Biochemist: Which surface does this minibinder cover on its target, an ABC transporter domain-containing protein?

Target: MSEVVLQVNKVTQRFGGLVALSDVSMEVSEGEIVGIIGPNGAGKTTLFNVITGMYCPTEGKVFMLGKDVTGWKPHEITRAGFSRTFQNIRLFPKMTVLDNVLVGMHTNTRAGLPSAIFNTKAKREEERQMEERAGELLRLLGLYEVRYEMSTSLPYGDQRKLEIARALATQPKLLLLDEPAAGMNEQETKELLDIVMKLKQMDYTVLLIEHDMKFVMNICERIYVLDNGALIADGVPEKIRSSQAVIEAYLGKED

Starting binder: MSVIQKFLKMLLAIGPDKFTDEERIYLSIIFRQFTEEELKELIKDFSEEEKEEIMKLYREIVQ

Folding the sequences together gives this model.
């Protein structure tokens, strides 16, 4: 029986007079690939920010492996096992591919910090082991051969893969992807799809936000659809594809 | 030089430009792995100007 990794329970988020989320409930179970979709302005980013600790919800609760983490800050969420991707961090283009992943390993480890500070023999062995694990992640993502190159020299799609590798460096209990296919061409999108399928085969739990329904239908086992801050549908891809409410939400924008 | 020391040197190389919200969150995640004392020890061999700038940024981000 799969365990619930993330539970969002009756979350409402207000910003002044604007209700950005209204009574939103959802779950992600261990080993699932779950998607959140909806038209622009539907509240997807707000929900992602509540889950990742950017916002404390106005009402409701967030649970991580049964623990109430409502209002926890991003570093606390990361330490508890939720890892998100970060884009456009100016530091990382100036670092090698390997160093990107090694920095990622430091976002959720206390055991390595005293060793890193004091340059002991245990530190050197730990660094070797971290480098070995980073190499394994880079092989998984097809980036091992370029591990010593500056990450800015990579093609766009490979830079996105590296962002995922950085997030995986902590061996997360939940991997959160914010529009991971954005800006990708068809070949890059196919490669990303293959990576997420590999993560599924390795029993990773993934929550992703996407605008593109086609990508989500190909990869997610369960889809939640937001519109105007409320969940209007959820279920397997087949159910969502045929949902009149979902079709109307996307078509209701006359732009 | 450890990978975290390289990371800190890269912060200095970016300069005084405003950090984005994503950058500030990521920096917060890294910096909160250290107490102020641990960070000072990690950068003890940096120049005095570098140490001052890193400690200023640490307090700004962690506070």
């Amino acid at each position: 029986m799969s365990e619930v990794v993330l539970q969002v329970n009756k979350v409402t988020q207000r910003f002044g007079g604007l209700v950005a989320l209204s009574d939103v409930s959802m779950e992600v179970s261990e080993g699932e690939i779950v998607g959140i979709i909806g038209p622009n302005g539907a509240g997807k980013t707000t929900l992602f920010n509540v889950i990742t600790g950017m916002y404390c919800p106005t009402e409701g609760k967030v649970f991580m492996l049964g623990k109430d983490v409502t209002g926890w800050k991003p570093h606390e969420i990361t330490r508890a096992g939720f890892s998100r991707t970060f884009q456009n961090i100016r530091l990382f283009p100036k670092m090698t591919v390997l160093d990107n992943v090694l920095v990622g390993m430091h976002t959720n480890t206390r055991a390595g910090l005293p060793s890193a500070i004091f340059n002991t023999k245990a530190k050197r062995e730990e660094e070797r082991q971290m480098e070995e694990r980073a190499g394994e992640l880079l092989r998984l993502l097809g980036l091992y051969e370029v591990r010593y190159e500056m990450s800015t020299s990579l093609p766009y799609g490979d830079q996105r893969k590296l962002e995922i590798a950085r997030a995986l460096a902590t061996q997360p209990k939940l991997l959160l992807l914010d529009e991971p296919a954005a800006g990708m061409n068809e070949q890059e999108t196919k490669e990303l799809l293959d990576i997420v399928m590999k993560l599924k085969q390795m029993d990773y739990t993934v929550l992703l936000i996407e605008h593109d329904m086609k990508f989500v239908m190909n990869i997610c086992e369960r889809i939640y659809v937001l519109d105007n801050g409320a969940l209007i549908a959820d279920g397997v891809p087949e159910k969502i594809r045929s949902s009149q409410a979902v079709i109307e939400a996307y078509l209701g924008k006359e732009d | 030089m450890s990978v975290i020391q390289k990371f800190l040197k890269m912060l200095l190389a970016i300069g005084p430009d405003k950090f984005t919200d994503e950058e500030r969150i990521y920096l917060s995640i890294i910096f909160r792995q250290f107490t102020e004392e641990e960070l000072k020890e990690l950068i003890k061999d940096f120049s005095e100007e570098e140490k001052e700038e890193i400690m200023k940024l640490y307090r700004e981000i962690v506070q």

Structural biologist: It covers several helices and neighboring loops, where hydrophobic side chains lie among charged ones. All structures and binding effects here are computed, and would need experiments to confirm them.

Biochemist: Start with the binder mutation p.Glu41Gln, in helix 3. The glutamate touches target Ile117 and Phe118.

Structural biologist: Predicted binding is about the same. Glutamine keeps only Ile117, suggesting the Phe118 contact matters little. Only improvements carry forward, so the starting design remains the current lead.

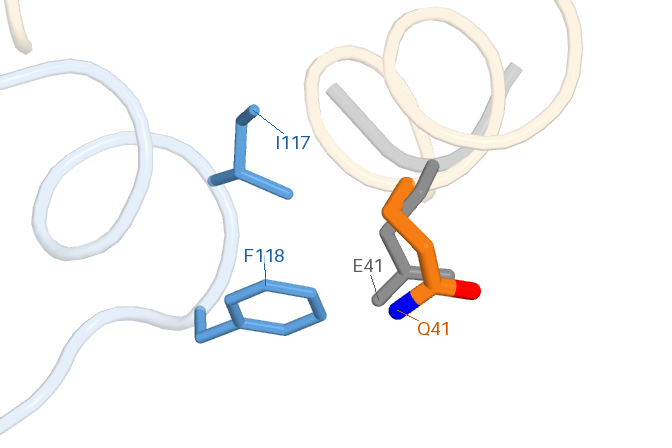
p.Glu41Gln beside target Ile117 and Phe118, with the old side chain gray, the new one orange and target residues blue. Only one of the repeated predictions is pictured each time, with dashes for its possible hydrogen bonds; the text counts only contacts that most of the models share.

Biochemist: What about p.Asp17Glu, where a loop aspartate grazes target Arg90?

Structural biologist: Predicted affinity hardly moves. Despite its extra length, glutamate finds no lasting partner.

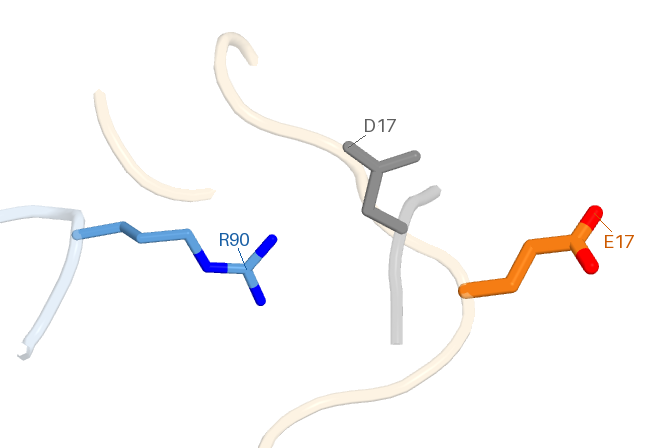
p.Asp17Glu with target Arg90.

Biochemist: And p.Leu42Phe? This helix 3 leucine rests against target Ile117.

Structural biologist: It is expected to make little difference. The ring meets the same isoleucine, so added bulk seems unnecessary.

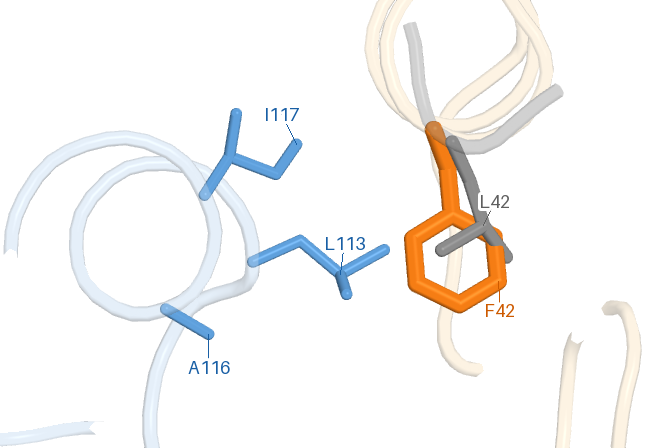
p.Leu42Phe with target Leu113, Ala116 and Ile117.

Biochemist: One variant pairs p.Thr20Asn with p.Arg32His. The loop threonine has no stable contact, while the helix 2 arginine touches target His75.

Structural biologist: The pair is predicted to strengthen binding and joins the current lead. Histidine keeps the His75 contact, and binder Asn20 and Glu22 both gain hydrogen bonds to the target's Asn88 backbone. Those may explain the gain, but neither mutation is assessed alone.

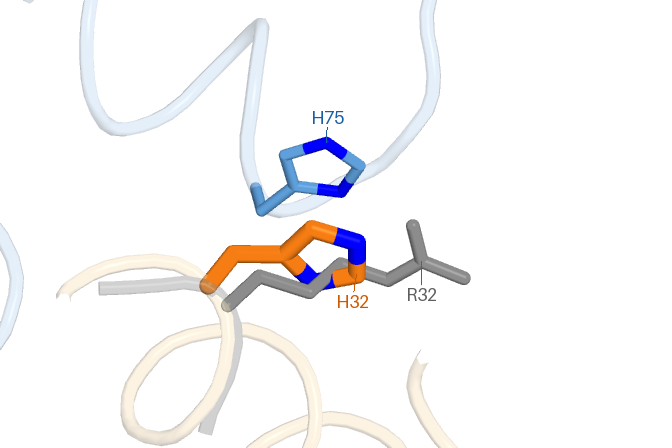
p.Arg32His with target His75.

Biochemist: How does p.Lys18Arg fare? The loop lysine's backbone hydrogen-bonds to target Arg90.

Structural biologist: Predicted binding holds level. Arginine keeps that bond, which presumably depends little on the side chain.

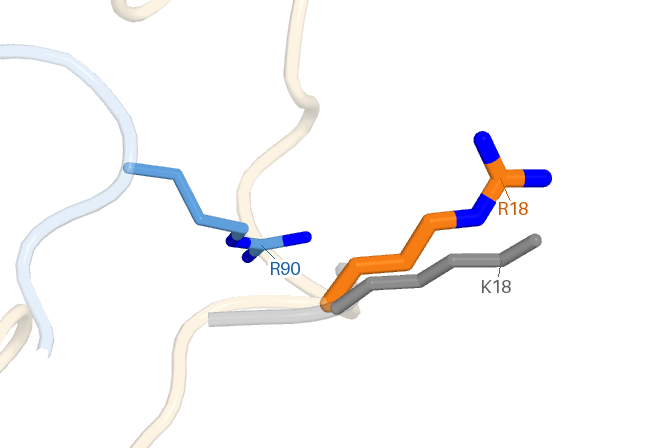
p.Lys18Arg with target Arg90.

Biochemist: In helix 1, p.Ile14Val shortens a residue touching target Arg90 and Leu91.

Structural biologist: Predicted affinity is similar. Valine retains only Leu91, so reaching Arg90 from here looks dispensable.

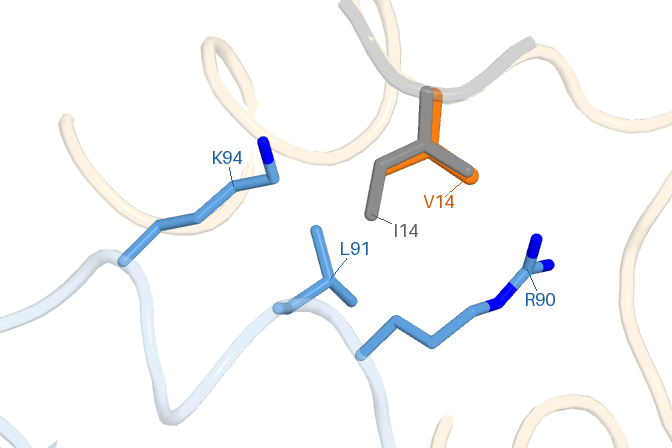
p.Ile14Val with target Arg90, Leu91 and Lys94.

Biochemist: What of p.Phe19Trp? That loop phenylalanine just brushes target Arg90.

Structural biologist: Predicted affinity increases, making this the current lead. Tryptophan itself has no persistent target contact. Binder Met10 shifts from target Lys94 to Phe92 and Pro93, while binder Leu11 and Ile14 lose target Leu91 and Arg90, respectively. The larger ring may act indirectly, changing how helix 1 sits.

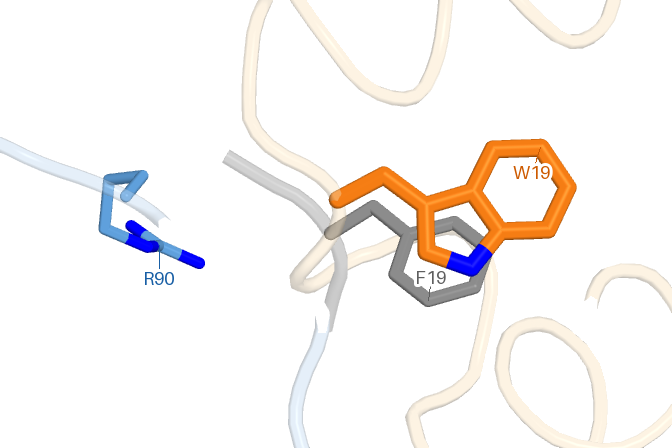
p.Phe19Trp with target Arg90.

Biochemist: Now take p.Ile4Val with p.Glu22Pro. The helix 1 isoleucine touches target His106. The helix 2 glutamate now lies against target Phe86 and forms a salt bridge with Arg166, close to the like-charged Glu163.

Structural biologist: Together they leave predicted binding essentially unchanged. Valine keeps His106, and proline meets target Phe86 and Arg90. Removing the charge eliminates both an attraction and a repulsion, which might offset each other.

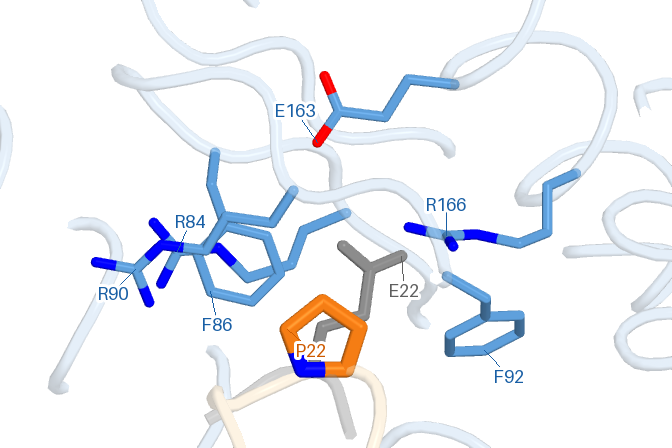
p.Glu22Pro with target Phe86, Arg90, Glu163 and Arg166.

Biochemist: And p.Phe7Met with p.Ile14Arg, both in helix 1? The phenylalanine sits against target Phe92, Met95 and Val103, the isoleucine against Pro93.

Structural biologist: Predicted binding is weaker. Both replacements keep those partners, though binder Met10 loses target Met95 and binder Asp21 gains a salt bridge to target Arg90. Losing a rigid ring or putting charge on a hydrophobic patch could be responsible, but the effects can't be separated.

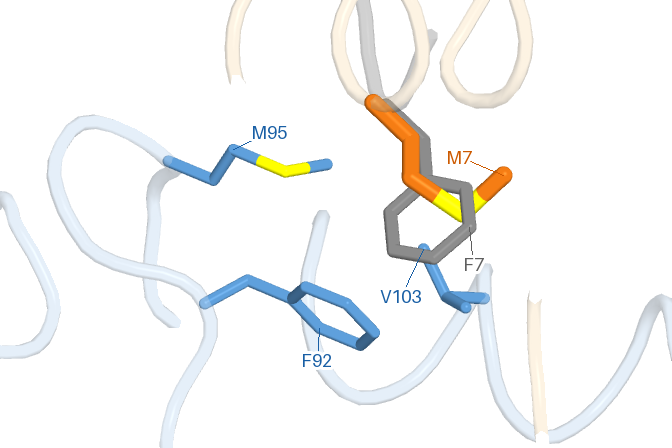
p.Phe7Met with target Phe92, Met95 and Val103.

Biochemist: What happens with p.Phe34Tyr, at a loop position currently without a stable target contact?

Structural biologist: It is expected to be neutral. Tyrosine finds no partner either, despite its hydroxyl.

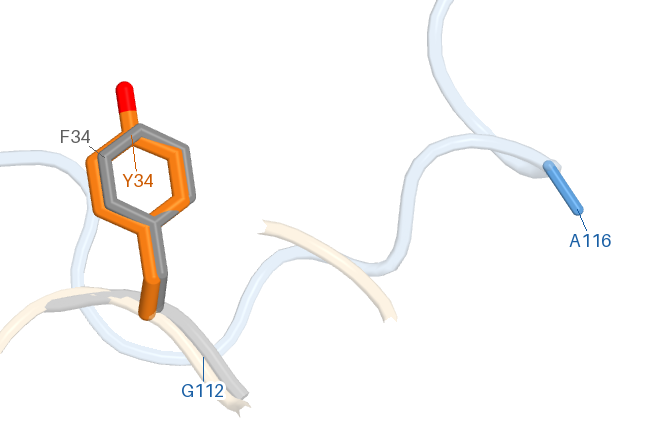
p.Phe34Tyr with target Gly112 and Ala116.

Biochemist: Consider p.Glu22Trp with p.Glu38Ile. The first glutamate adjoins target Phe86, Glu163 and Arg166; the second, in helix 3, touches Pro114.

Structural biologist: This variant is expected to hurt binding. Tryptophan contacts target Arg84, Thr85 and Phe86 and hydrogen-bonds to Glu163, but the salt bridge is gone. Isoleucine meets target Ile117, and binder Val3 loses target His106. The indole may be too bulky, though either mutation could contribute.

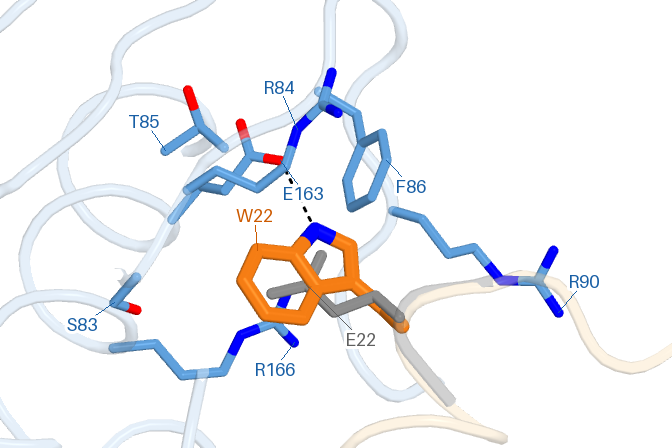
p.Glu22Trp with target Arg84, Thr85, Phe86 and Glu163.

Biochemist: How about p.Gln33Tyr in helix 2? Glutamine hydrogen-bonds to the backbone of target His106 and Thr107 and touches Leu113.

Structural biologist: Predicted affinity stays about level. Tyrosine bonds to the target backbone from Thr107 through Thr109 and engages Arg110. These contacts may merely replace what is lost.

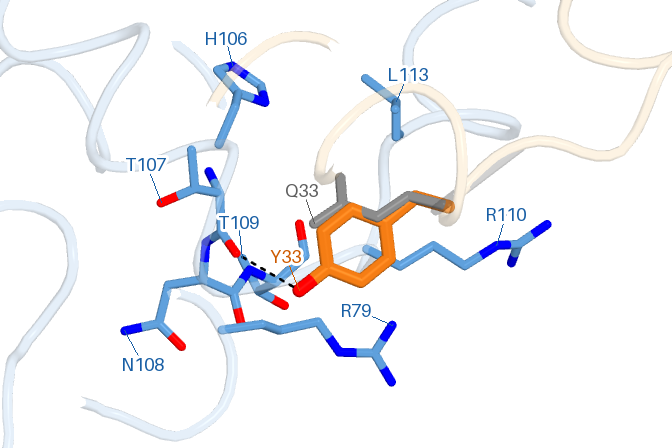
p.Gln33Tyr with target His106 through Arg110 and Leu113.

Biochemist: And p.Glu22Val alone, replacing that glutamate beside target Phe86, Glu163 and Arg166?

Structural biologist: Predicted binding is stronger, and this becomes the current lead. Valine nestles against target Phe86 and Phe92. Binder Ile25 gains target His75 and binder Ile29 gains target Arg79, although binder Tyr26 loses target Val103. A compact hydrophobic residue probably suits these rings better than a charge does. Proline is compact too, but its backbone constraints or its companion mutation may cancel the benefit.

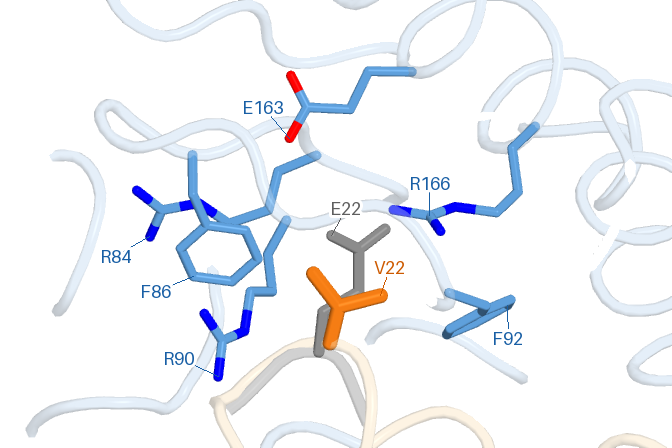
p.Glu22Val with target Phe86, Phe92, Glu163 and Arg166.

Biochemist: What does p.Val22Trp do, where valine touches those two target phenylalanines?

Structural biologist: Predicted affinity decreases sharply. Tryptophan keeps both and adds target Arg84 and Arg166. Binder Tyr26 also gains contacts, but binder Ile25 and Ile29 lose their new ones. The bulk plausibly displaces helix 2, which would fit the earlier tryptophan variant too.

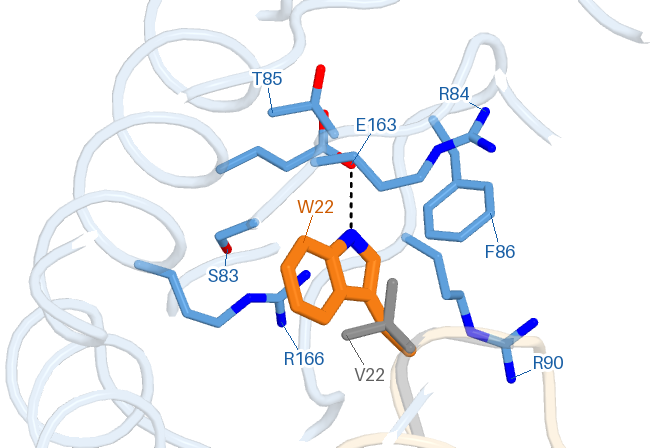
p.Val22Trp with target Arg84, Phe86 and Arg166.

Biochemist: What about p.Gln33Tyr in this lead, where glutamine bonds only to the target's Thr107 backbone?

Structural biologist: Again, predicted binding barely changes. Tyrosine makes its earlier contacts and adds a hydrogen bond to target Arg79. The contacts don't explain why this richer network brings no gain.

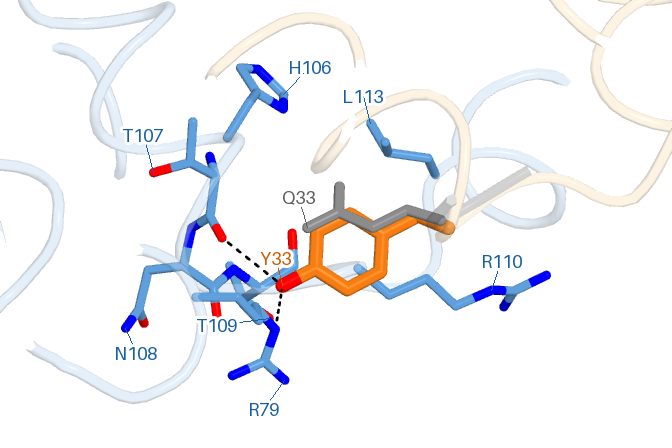
p.Gln33Tyr with target Arg79 and Thr107 through Arg110.

Biochemist: And p.Gln33Ile, replacing that same hydrogen-bonding glutamine?

Structural biologist: It is expected neither to help nor to hurt. Isoleucine loses the bond but leans on target Arg79, Thr107 and Leu113, while binder Ile29 gives up Arg79. It may be an even trade.

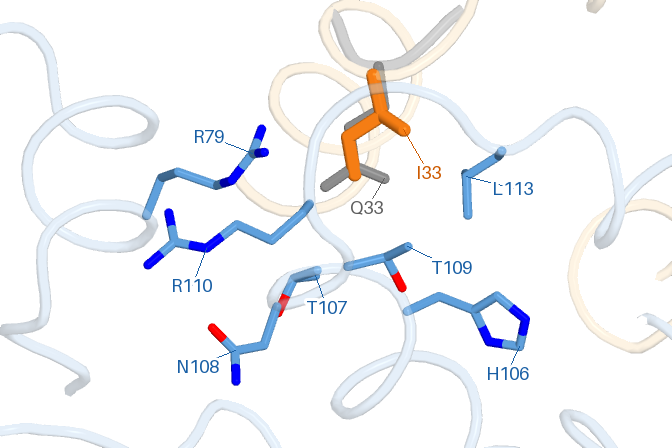
p.Gln33Ile with target Arg79, Thr107 and Leu113.

Biochemist: In helix 1, p.Val3Thr changes a residue touching target Asp99 and Leu102.

Structural biologist: Predicted affinity is much the same. Threonine contacts target Leu102, Val103 and His106, and its similar branched shape probably lets it stand in for valine.

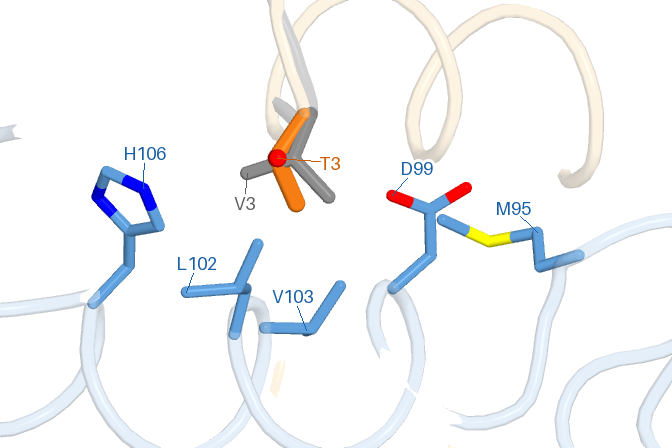
p.Val3Thr with target Asp99, Leu102, Val103 and His106.

Biochemist: Which design is best overall?

Structural biologist: The one carrying p.Phe19Trp, p.Thr20Asn, p.Glu22Val and p.Arg32His. Its predicted binding is far stronger than the starting design's, and its interface is modelled with confidence.

Final binder: MSVIQKFLKMLLAIGPDKWNDVERIYLSIIFHQFTEEELKELIKDFSEEEKEEIMKLYREIVQ

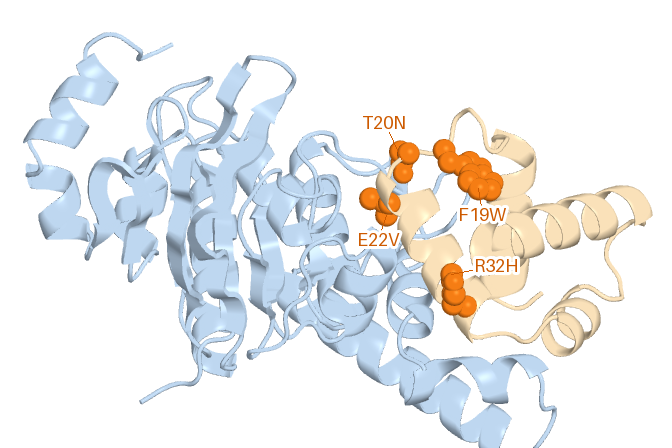
The final complex, with the target pale blue, the binder pale orange and the side chains that differ from the start as orange spheres.

Biochemist: So what does this target want from a binder?

Structural biologist: The predictions favor hydrophobic coverage by two helices. In helix 1, binder Phe7, Met10 and Ile14 cover target Phe92, Pro93, Met95 and Val103, while binder Lys6 pairs with target Asp99. In helix 2, a compact Val22 meets target Phe86 and Phe92, and binder Ile25, Tyr26 and Ile29 extend the coverage over target His75, Thr78 and Thr107.

They also favor binder Trp19, apparently as indirect support, and Asn20 together with His32. That pair ends up against target Arg90 and His75, without the earlier Asn88 bond.

The predictions argue against tryptophan at binder position 22, and against combining methionine at 7 with arginine at 14. Position 33 tolerates varied side chains without rewarding extra contacts, so fit appears to matter more than how much of the target a residue touches.